The target was glutaredoxin-3 from Cacopsylla melanoneura, possibly a single domain of it: MSVVQITAEPDVEKYAKDKTAVIHFFADWSEECKHMNKLFDELSKDTKYGQIVFAQCVAEDLPKLSLNYKVSAVPTFIILKNLKAVDRVEGADPESLEKKLLQQLNSPTAPTQPLVDPKKALDERLVKLMNRHKVMIFMKGDRNQPRCGFSKTLIQILNETCVPYDTFDILQDDEVRQGLKIYSNWPTYPQVYVKGELIGGLDIIAELKATGELVPTLDPDMKP

The starting design was an 82-residue minibinder: SGGRRLSRGEAERVFEEMVEELFALVELPRDPRLEEELRELFFRIERQNADQPEAMIIISFTFFKEFLEQEKRKAERAAANQ

Here is the predicted structure of the unmutated complex.
Amino acid sequence: MSVVQITAEPDVEKYAKDKTAVIHFFADWSEECKHMNKLFDELSKDTKYGQIVFAQCVAEDLPKLSLNYKVSAVPTFIILKNLKAVDRVEGADPESLEKKLLQQLNSPTAPTQPLVDPKKALDERLVKLMNRHKVMIFMKGDRNQPRCGFSKTLIQILNETCVPYDTFDILQDDEVRQGLKIYSNWPTYPQVYVKGELIGGLDIIAELKATGELVPTLDPDMKP
Amino acid sequence: SGGRRLSRGEAERVFEEMVEELFALVELPRDPRLEEELRELFFRIERQNADQPEAMIIISFTFFKEFLEQEKRKAERAAANQ
Repeated sequence: MSVVQITAEPDVEKYAKDKTAVIHFFADWSEECKHMNKLFDELSKDTKYGQIVFAQCVAEDLPKLSLNYKVSAVPTFIILKNLKAVDRVEGADPESLEKKLLQQLNSPTAPTQPLVDPKKALDERLVKLMNRHKVMIFMKGDRNQPRCGFSKTLIQILNETCVPYDTFDILQDDEVRQGLKIYSNWPTYPQVYVKGELIGGLDIIAELKATGELVPTLDPDMKP
Repeated sequence: SGGRRLSRGEAERVFEEMVEELFALVELPRDPRLEEELRELFFRIERQNADQPEAMIIISFTFFKEFLEQEKRKAERAAANQ
């Protein structure tokens, strides 16, 4: 059986429902993926693995799928049973890939459940961070050393208001950096939160300043 | 929040910010050839995923960082073999 192409998220269910499958997440620019592609094709034709569906996808073309399986580097191989991820290989490691595929052929039962819900844990952490202060800024760098022009300009505007605020340097924490964009459905930094609600980034703060609405927005409970 | 689509202008600003951030983070000199390759990749991804802007941006950043790290290693190997 040849390697199937996953070009859309529903293709995973289409090809792997009720089966053991391995998905190779790759990128065309990766030299390590070029070497592993040849091995992967050879394994897909080996009768030893005839019960396994071999699939591949360009990781960056399917962002939601890559995030769902926590694929952060290429090559990555995700092994599925009954559409549930049961194992993975990160990096160009032929020996590990073959070993783990054999392990799944000898294991007729998929794991029943995960031990921890990492999305729930991350969401709870993000809520705590955005409520760490009434006005909470997620930015590149800290308030004393902003690391991008947008963050620097934002801090200058906020300092002029004399409204107290706290900051979080997203450059120090990739989990927060990635997770907060998803949680807030806001794709850029800096991000400004007031009482746990996203107000926006620099453009919105600058607009609120220009209309005289900035201070009331940052401190809705403060009397003039 | 909801599944808001990025406008083309917003996508251009995201790309420009991403490039500035990535070259600084990887500690690689700005290179117009590499920037053009990243631009082609970004807007290919954007065309296919405009209704998923958060996932698109996160994944683009993640894999473009890896791309630049590989280019940096290639340049370092070439210099070491001179």

The site spanned two stretches of the target. One included W29, the helical segment from A59 to L67, and the loop from V71 to V74. The other included the helix running from D174 to I182. The binder's third helix lay against both, while its second helix approached the target's E60 and D61.

All structures were computed, and every gain, loss or preservation of binding was likewise judged by computation, not measurement. Each trial mutated the best design up to that point, called the template. Mutated positions always belong to the binder.

## Trial 1: Positions 46 and 52

The first trial examined E to Y at position 46 together with Q to E at position 52. The prediction was enhanced binding, and the variant became the template.

Position 46, in helix 2, made no persistent contact with the target as either residue. In the following loop, Q52 had rested against the target's K64, and the negatively charged E52 formed a salt bridge with it. Elsewhere, the binder's E21 switched its salt bridge from the target's K140 to K181. Binder residues E54 and F61 gained contact with the target's K119 and D174, respectively, while I58 left the target's I182. The new charge pair was a plausible source of the gain, but neither mutation was tested alone.

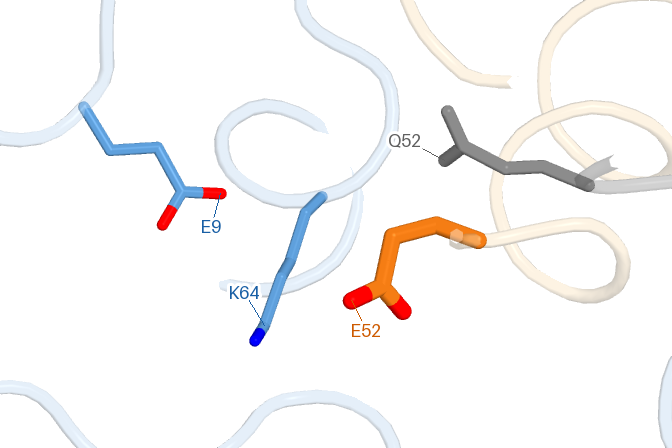
Q to E at position 52 near the target's E9 and K64, with the old side chain gray, the new one orange and target residues blue. These views use one predicted model apiece and draw its polar contacts as dashes; the description keeps to bonds found in a majority of the models.

## Trial 2: Position 61

With F to L at position 61, predicted binding went down, and the template was kept.

The F61 ring, in helix 3, had lain against the target's D174 and Q178. Leucine held neither contact, and the binder's E54 also lost its packing against the target's K119. Even polar side chains offer carbon atoms for a ring to rest on, and the shorter leucine probably could not cover them.

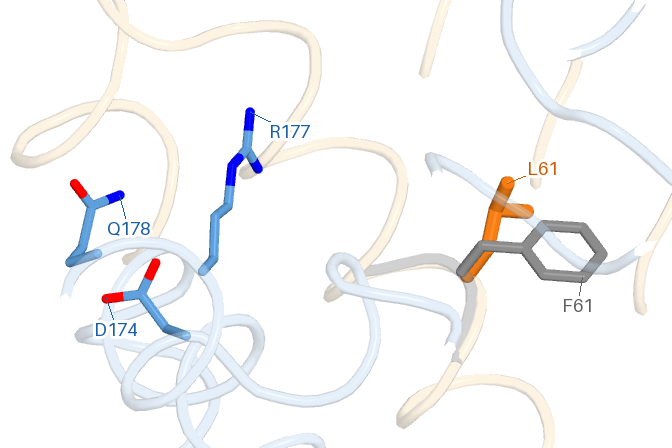
F to L at position 61, with the target's D174, R177 and Q178.

## Trial 3: Position 44

Predicted binding by the variant with R to Y at position 44 trailed far behind that of the template.

R44, in helix 2, had formed a salt bridge with the target's D61. Tyrosine still touched D61 but had no positive charge to offer it. The contacts that binder residues E21, E54 and F61 had gained in the first trial also disappeared, suggesting that losing this charge pair disturbed the wider interface.

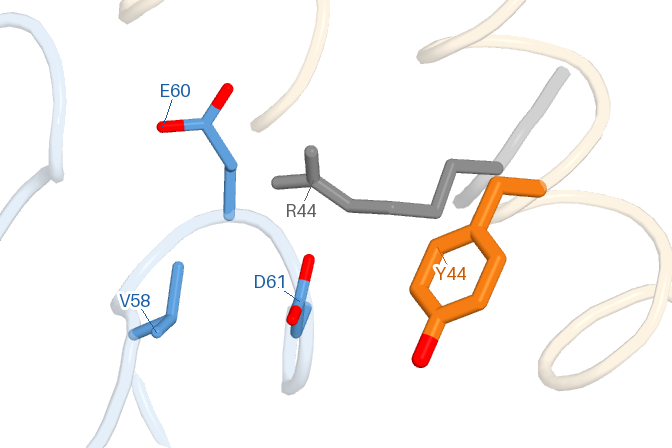
R to Y at position 44, with the target's V58, E60 and D61.

## Trial 4: Positions 61 and 65

This trial combined F to Y at position 61 with K to R at position 65. The predicted effect on binding was essentially none, so the template stayed.

Y61 did not maintain phenylalanine's packing against the target's D174 and Q178. R65, a turn further along helix 3, kept the positive charge of lysine but lost its salt bridge with D174. The contacts did not explain why these losses carried no evident cost.

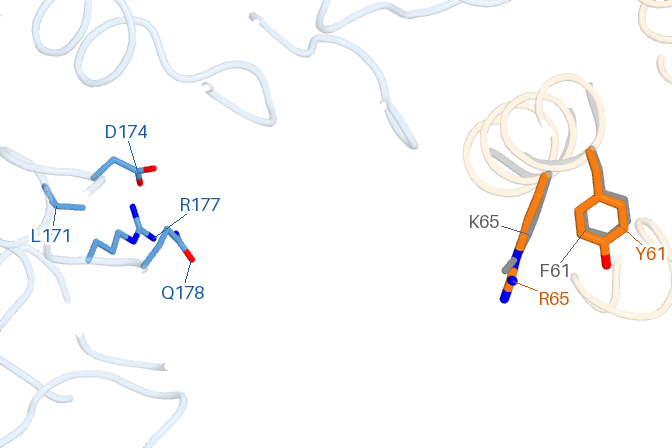
F to Y at position 61 and K to R at position 65, with the target's L171, D174, R177 and Q178.

## Trial 5: Position 67

When F was changed to K at position 67, predicted binding stayed about level, and the mutation was not carried forward.

Both side chains lay against the target's W29. The carbon chain of lysine can rest on a tryptophan ring while its charged tip stays in water, which may be why an aromatic residue was not required here.

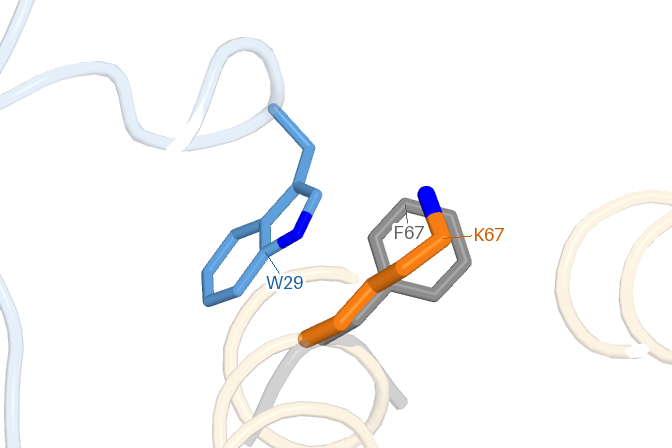
F to K at position 67, with the target's W29.

## Trial 6: Position 54

Predicted binding by the variant with E to W at position 54 surpassed that of the template, which it replaced.

E54, early in helix 3, had touched the target's K119 and I182 and formed a salt bridge with K119. Tryptophan gave up that bridge and packed against the target's L67, P118 and K119. Leucine, proline and the stem of a lysine together make a largely nonpolar surface. Covering it with a broad ring was probably worth more than the charge pair.

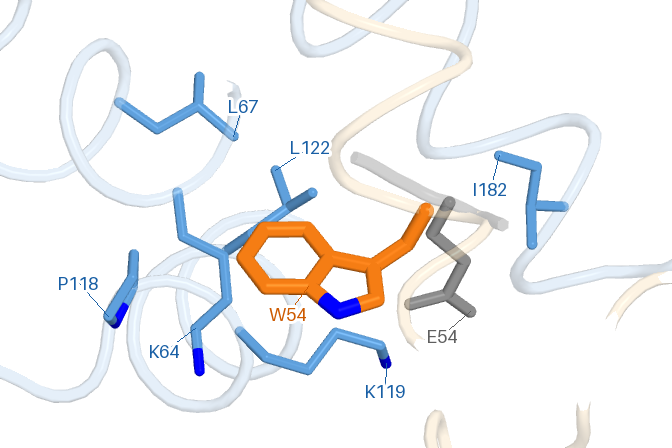
E to W at position 54, with the target's K64, L67, P118, K119, L122 and I182.

## Trial 7: Positions 61 and 63

This trial paired F to M at position 61 with F to L at position 63. The prediction was reduced binding, and neither mutation was kept.

Methionine lost the contacts that F61 had made with the target's D174, R177 and Q178. F63 had nestled among the target's A59, E60 and the loop from V71 to V74, whereas leucine reached only A59, E60 and A73. The binder's K65 also lost its salt bridge with the target's D174. Both replacements were hydrophobic, so side-chain size and shape seemed to matter, although the loss could not be assigned to either position.

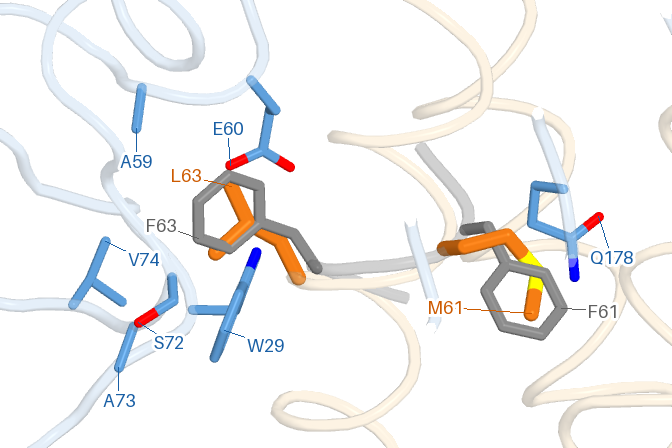
F to L at position 63 and F to M at position 61, with the target's W29, A59, E60, S72, A73, V74 and Q178.

## Trial 8: Positions 41 and 56

With L to Y at position 41 and M to I at position 56, predicted binding fell sharply, and the template stood.

L41, in helix 2, had only grazed the target's W29 and E60, and tyrosine packed against W29. Position 56 brushed the target's P63 both before and after. The binder's R44 gained packing on the target's D61, but its A55 and I59 lost contact with the target's K64 and S66, respectively. The bulky tyrosine or the branched isoleucine may have shifted helix 3, though the contacts did not reveal which, if either.

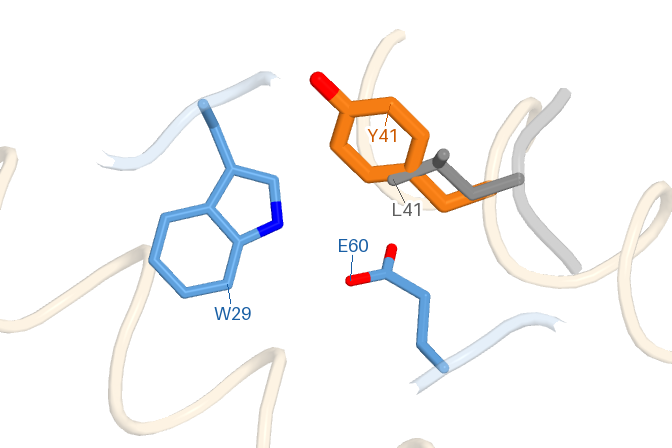
L to Y at position 41, with the target's W29 and E60.

## Trial 9: Position 65

Predicted binding by the variant with K to A at position 65 fell short of that of the template.

Alanine removed the salt bridge with the target's D174 and made no lasting contact of its own. The binder's E52 and F61 also lost packing against the target's K64 and R177, respectively. Lysine appeared useful here, but the bridge alone may not explain why, since the double mutant in trial 4 had lost it without a predicted penalty.

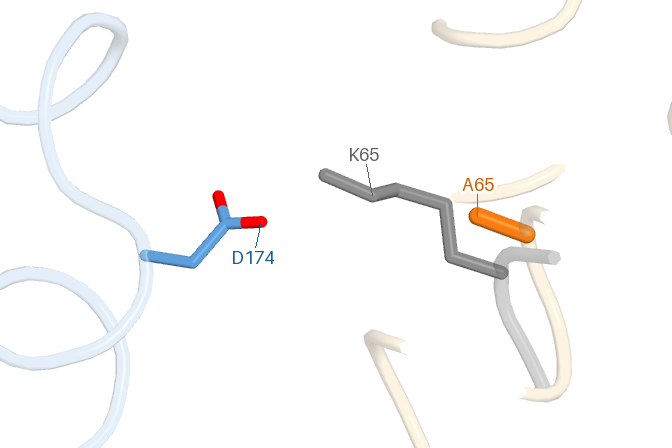
K to A at position 65, with the target's D174.

## Trial 10: Position 44

This trial tested R to F at position 44. The prediction was greatly reduced binding, and arginine was retained.

Like tyrosine, phenylalanine lay against the target's D61 without replacing the salt bridge. Hydrogen bonds from the binder's N49 to the backbone of target D61, and from its E66 to the backbone of target V74, were also lost. A nonpolar ring was apparently a poor partner for this acidic patch.

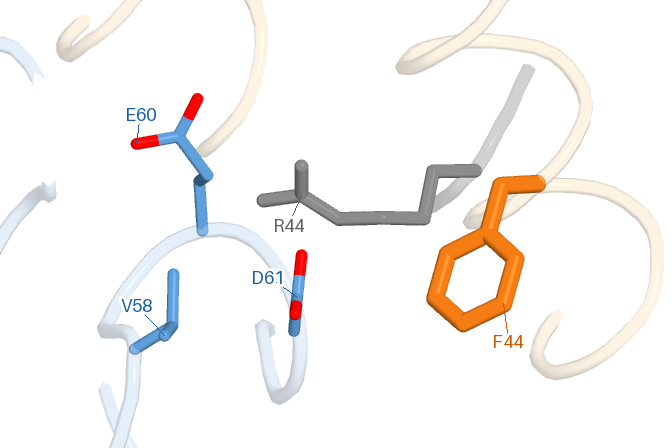
R to F at position 44, with the target's V58, E60 and D61.

## Trial 11: Positions 66 and 70

When E was changed to S at position 66 and Q to S at position 70, predicted binding declined, leaving the template in place.

Late in helix 3, E66 had packed against the target's W29 and A73 and hydrogen-bonded to the backbone of V74. Q70 had hydrogen-bonded to the backbone of W29. S66 kept only the W29 contact, and S70 hardly reached that residue. Serine can form hydrogen bonds but was probably too short to make these. The two mutations were not tested separately.

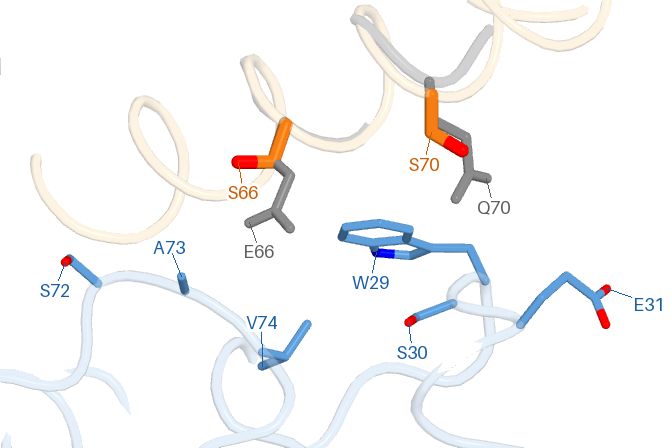
E to S at position 66 and Q to S at position 70, with the target's W29, S30, E31, S72, A73 and V74.

## Trial 12: Position 41

Predicted binding by the variant with L to I at position 41 resembled that of the template, which remained unchanged.

Isoleucine packed against the target's E60, which leucine had only skimmed, while the binder's N49 lost its hydrogen bond to the backbone of target D61. Exchanging one nonpolar side chain for another of the same size presumably offered the glutamate little.

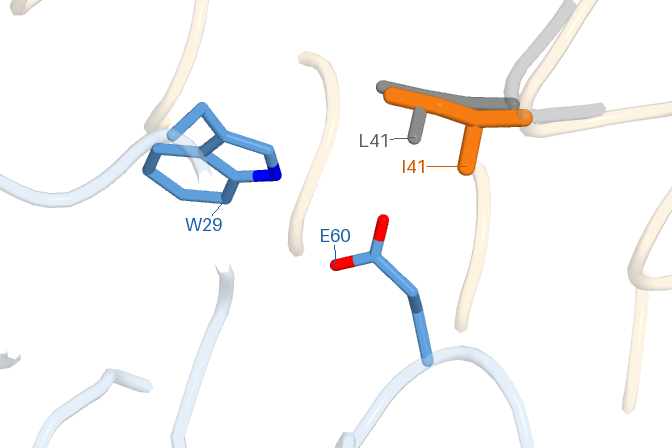
L to I at position 41, with the target's W29 and E60.

## Trial 13: Position 61

This trial examined F to Y at position 61 on its own. The prediction was weaker binding, so phenylalanine stayed.

Tyrosine kept the packing against the target's D174 and Q178 and replaced packing on R177 with a hydrogen bond. However, the binder's E66 lost its hydrogen bond to the backbone of target V74. Accommodating the hydroxyl may have nudged helix 3. The same mutation had been tolerated in trial 4, but alongside R65 and before W54 was introduced, so its cost seemed to depend on context.

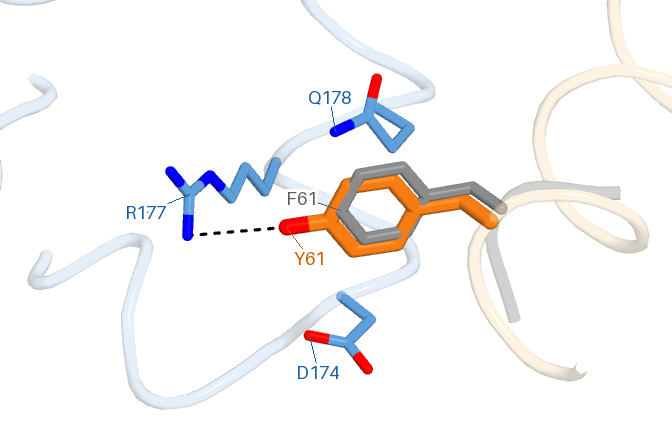
F to Y at position 61, with the target's D174, R177 and Q178.

## Trial 14: Position 44

With R to A at position 44, predicted binding dropped steeply, and the template was retained.

Alanine lost the salt bridge with the target's D61, and no other contact changes were noted. Since a small residue fared as badly as the aromatic ones, crowding was unlikely to be the common cause. The missing positive side chain better explained all three results.

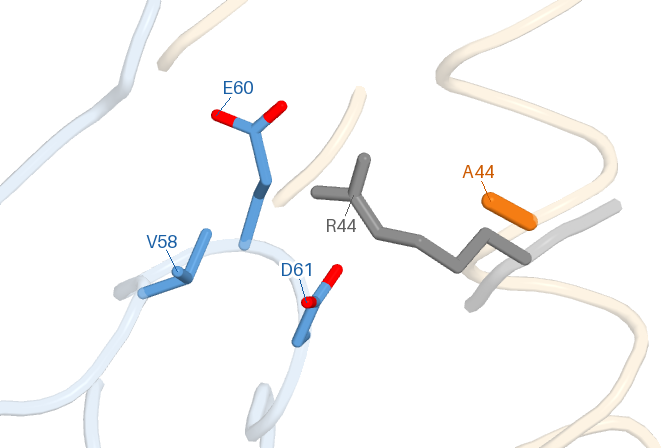
R to A at position 44, with the target's V58, E60 and D61.

## Trial 15: Position 41

Predicted binding by the variant with L to R at position 41 exceeded that of the template, and it became the new template.

Where leucine had made only glancing contacts, arginine formed a salt bridge with the target's E60. The binder's I58 also gained packing against the target's L67, while its N49 lost the hydrogen bond to the backbone of target D61. Isoleucine had reached E60 without benefit, so the gain probably came from complementary charge.

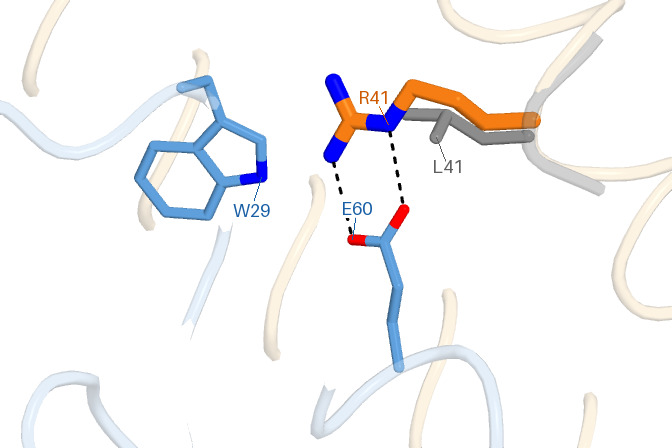
L to R at position 41, with the target's W29 and E60.

## Trial 16: Positions 59 and 66

This trial combined I to T at position 59 with E to D at position 66. The prediction was diminished binding, and both mutations were dropped.

I59, in helix 3, had packed against the target's E60, P63, S66 and L67, but the smaller, more polar threonine kept only P63 and L67. D66 preserved glutamate's charge yet lost the hydrogen bond to the backbone of target V74, and only brushed the target's W29, S72 and A73. The binder's Q70 also lost its hydrogen bond to the W29 backbone. Reduced reach at either position could have accounted for the result.

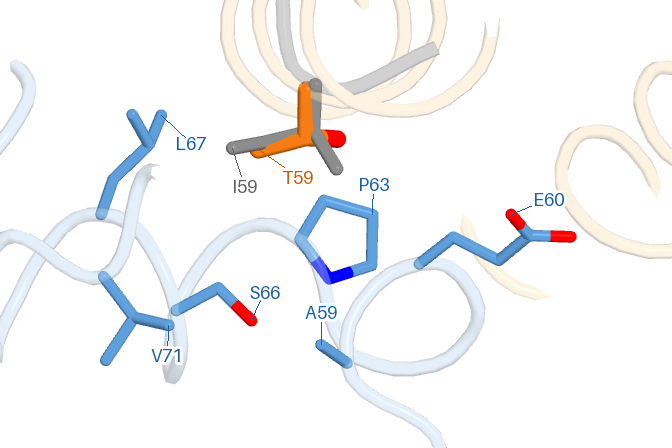
I to T at position 59, with the target's A59, E60, P63, S66, L67 and V71.

## Trial 17: Position 44

When R to Y at position 44 was tried with R41 present, predicted binding went down, and the template was kept.

R44 had by now formed salt bridges with both E60 and D61 of the target, whereas tyrosine merely rested on D61. The penalty was smaller than in trial 3. The neighboring R41 may have partly compensated, although the two templates also differed at position 54.

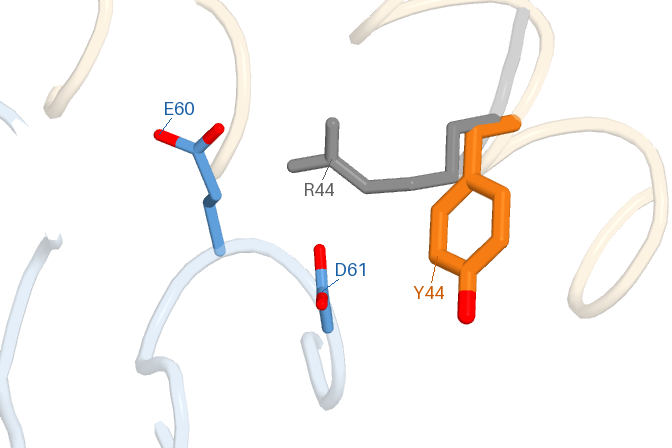
R to Y at position 44, with the target's E60 and D61.

## What the target wanted from a binder

The best design came from trial 15. Its interface was modelled with confidence, and its predicted binding was far better than that of the starting design. It carried L to R at position 41, E to Y at position 46, Q to E at position 52 and E to W at position 54.

Its sequence was: SGGRRLSRGEAERVFEEMVEELFALVELPRDPRLEEELRERFFRIYRQNADEPWAMIIISFTFFKEFLEQEKRKAERAAANQ

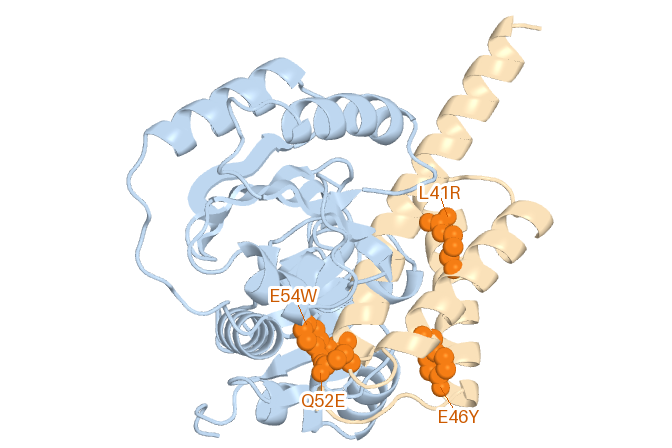
The final complex, with the target pale blue, the binder pale orange and the side chains that differ from the start as orange spheres.

The predictions favored positive charge opposite the target's E60 and D61. Arginine at binder position 44 was the clearest requirement, and a second arginine at 41 added to it. They also favored tryptophan at 54, covering the target's L67, P118 and K119, and phenylalanine at 61 with lysine at 65, facing the target's helix around D174.

Paired mutations suggested, less directly, keeping the large hydrophobic I59 and F63 against the target's surface from A59 to V74, and the long polar E66 and Q70 within reach of its backbone at V74 and W29. Position 67 accepted either phenylalanine or lysine. Y46 and E52 arrived together and made no steady contact in the final model, so their individual value remained uncertain.

The predictions argued against uncharged residues at 44, shorter side chains along the contact face of helix 3, and the combination of Y41 with I56. Even conservative replacements of F61 were usually disfavored.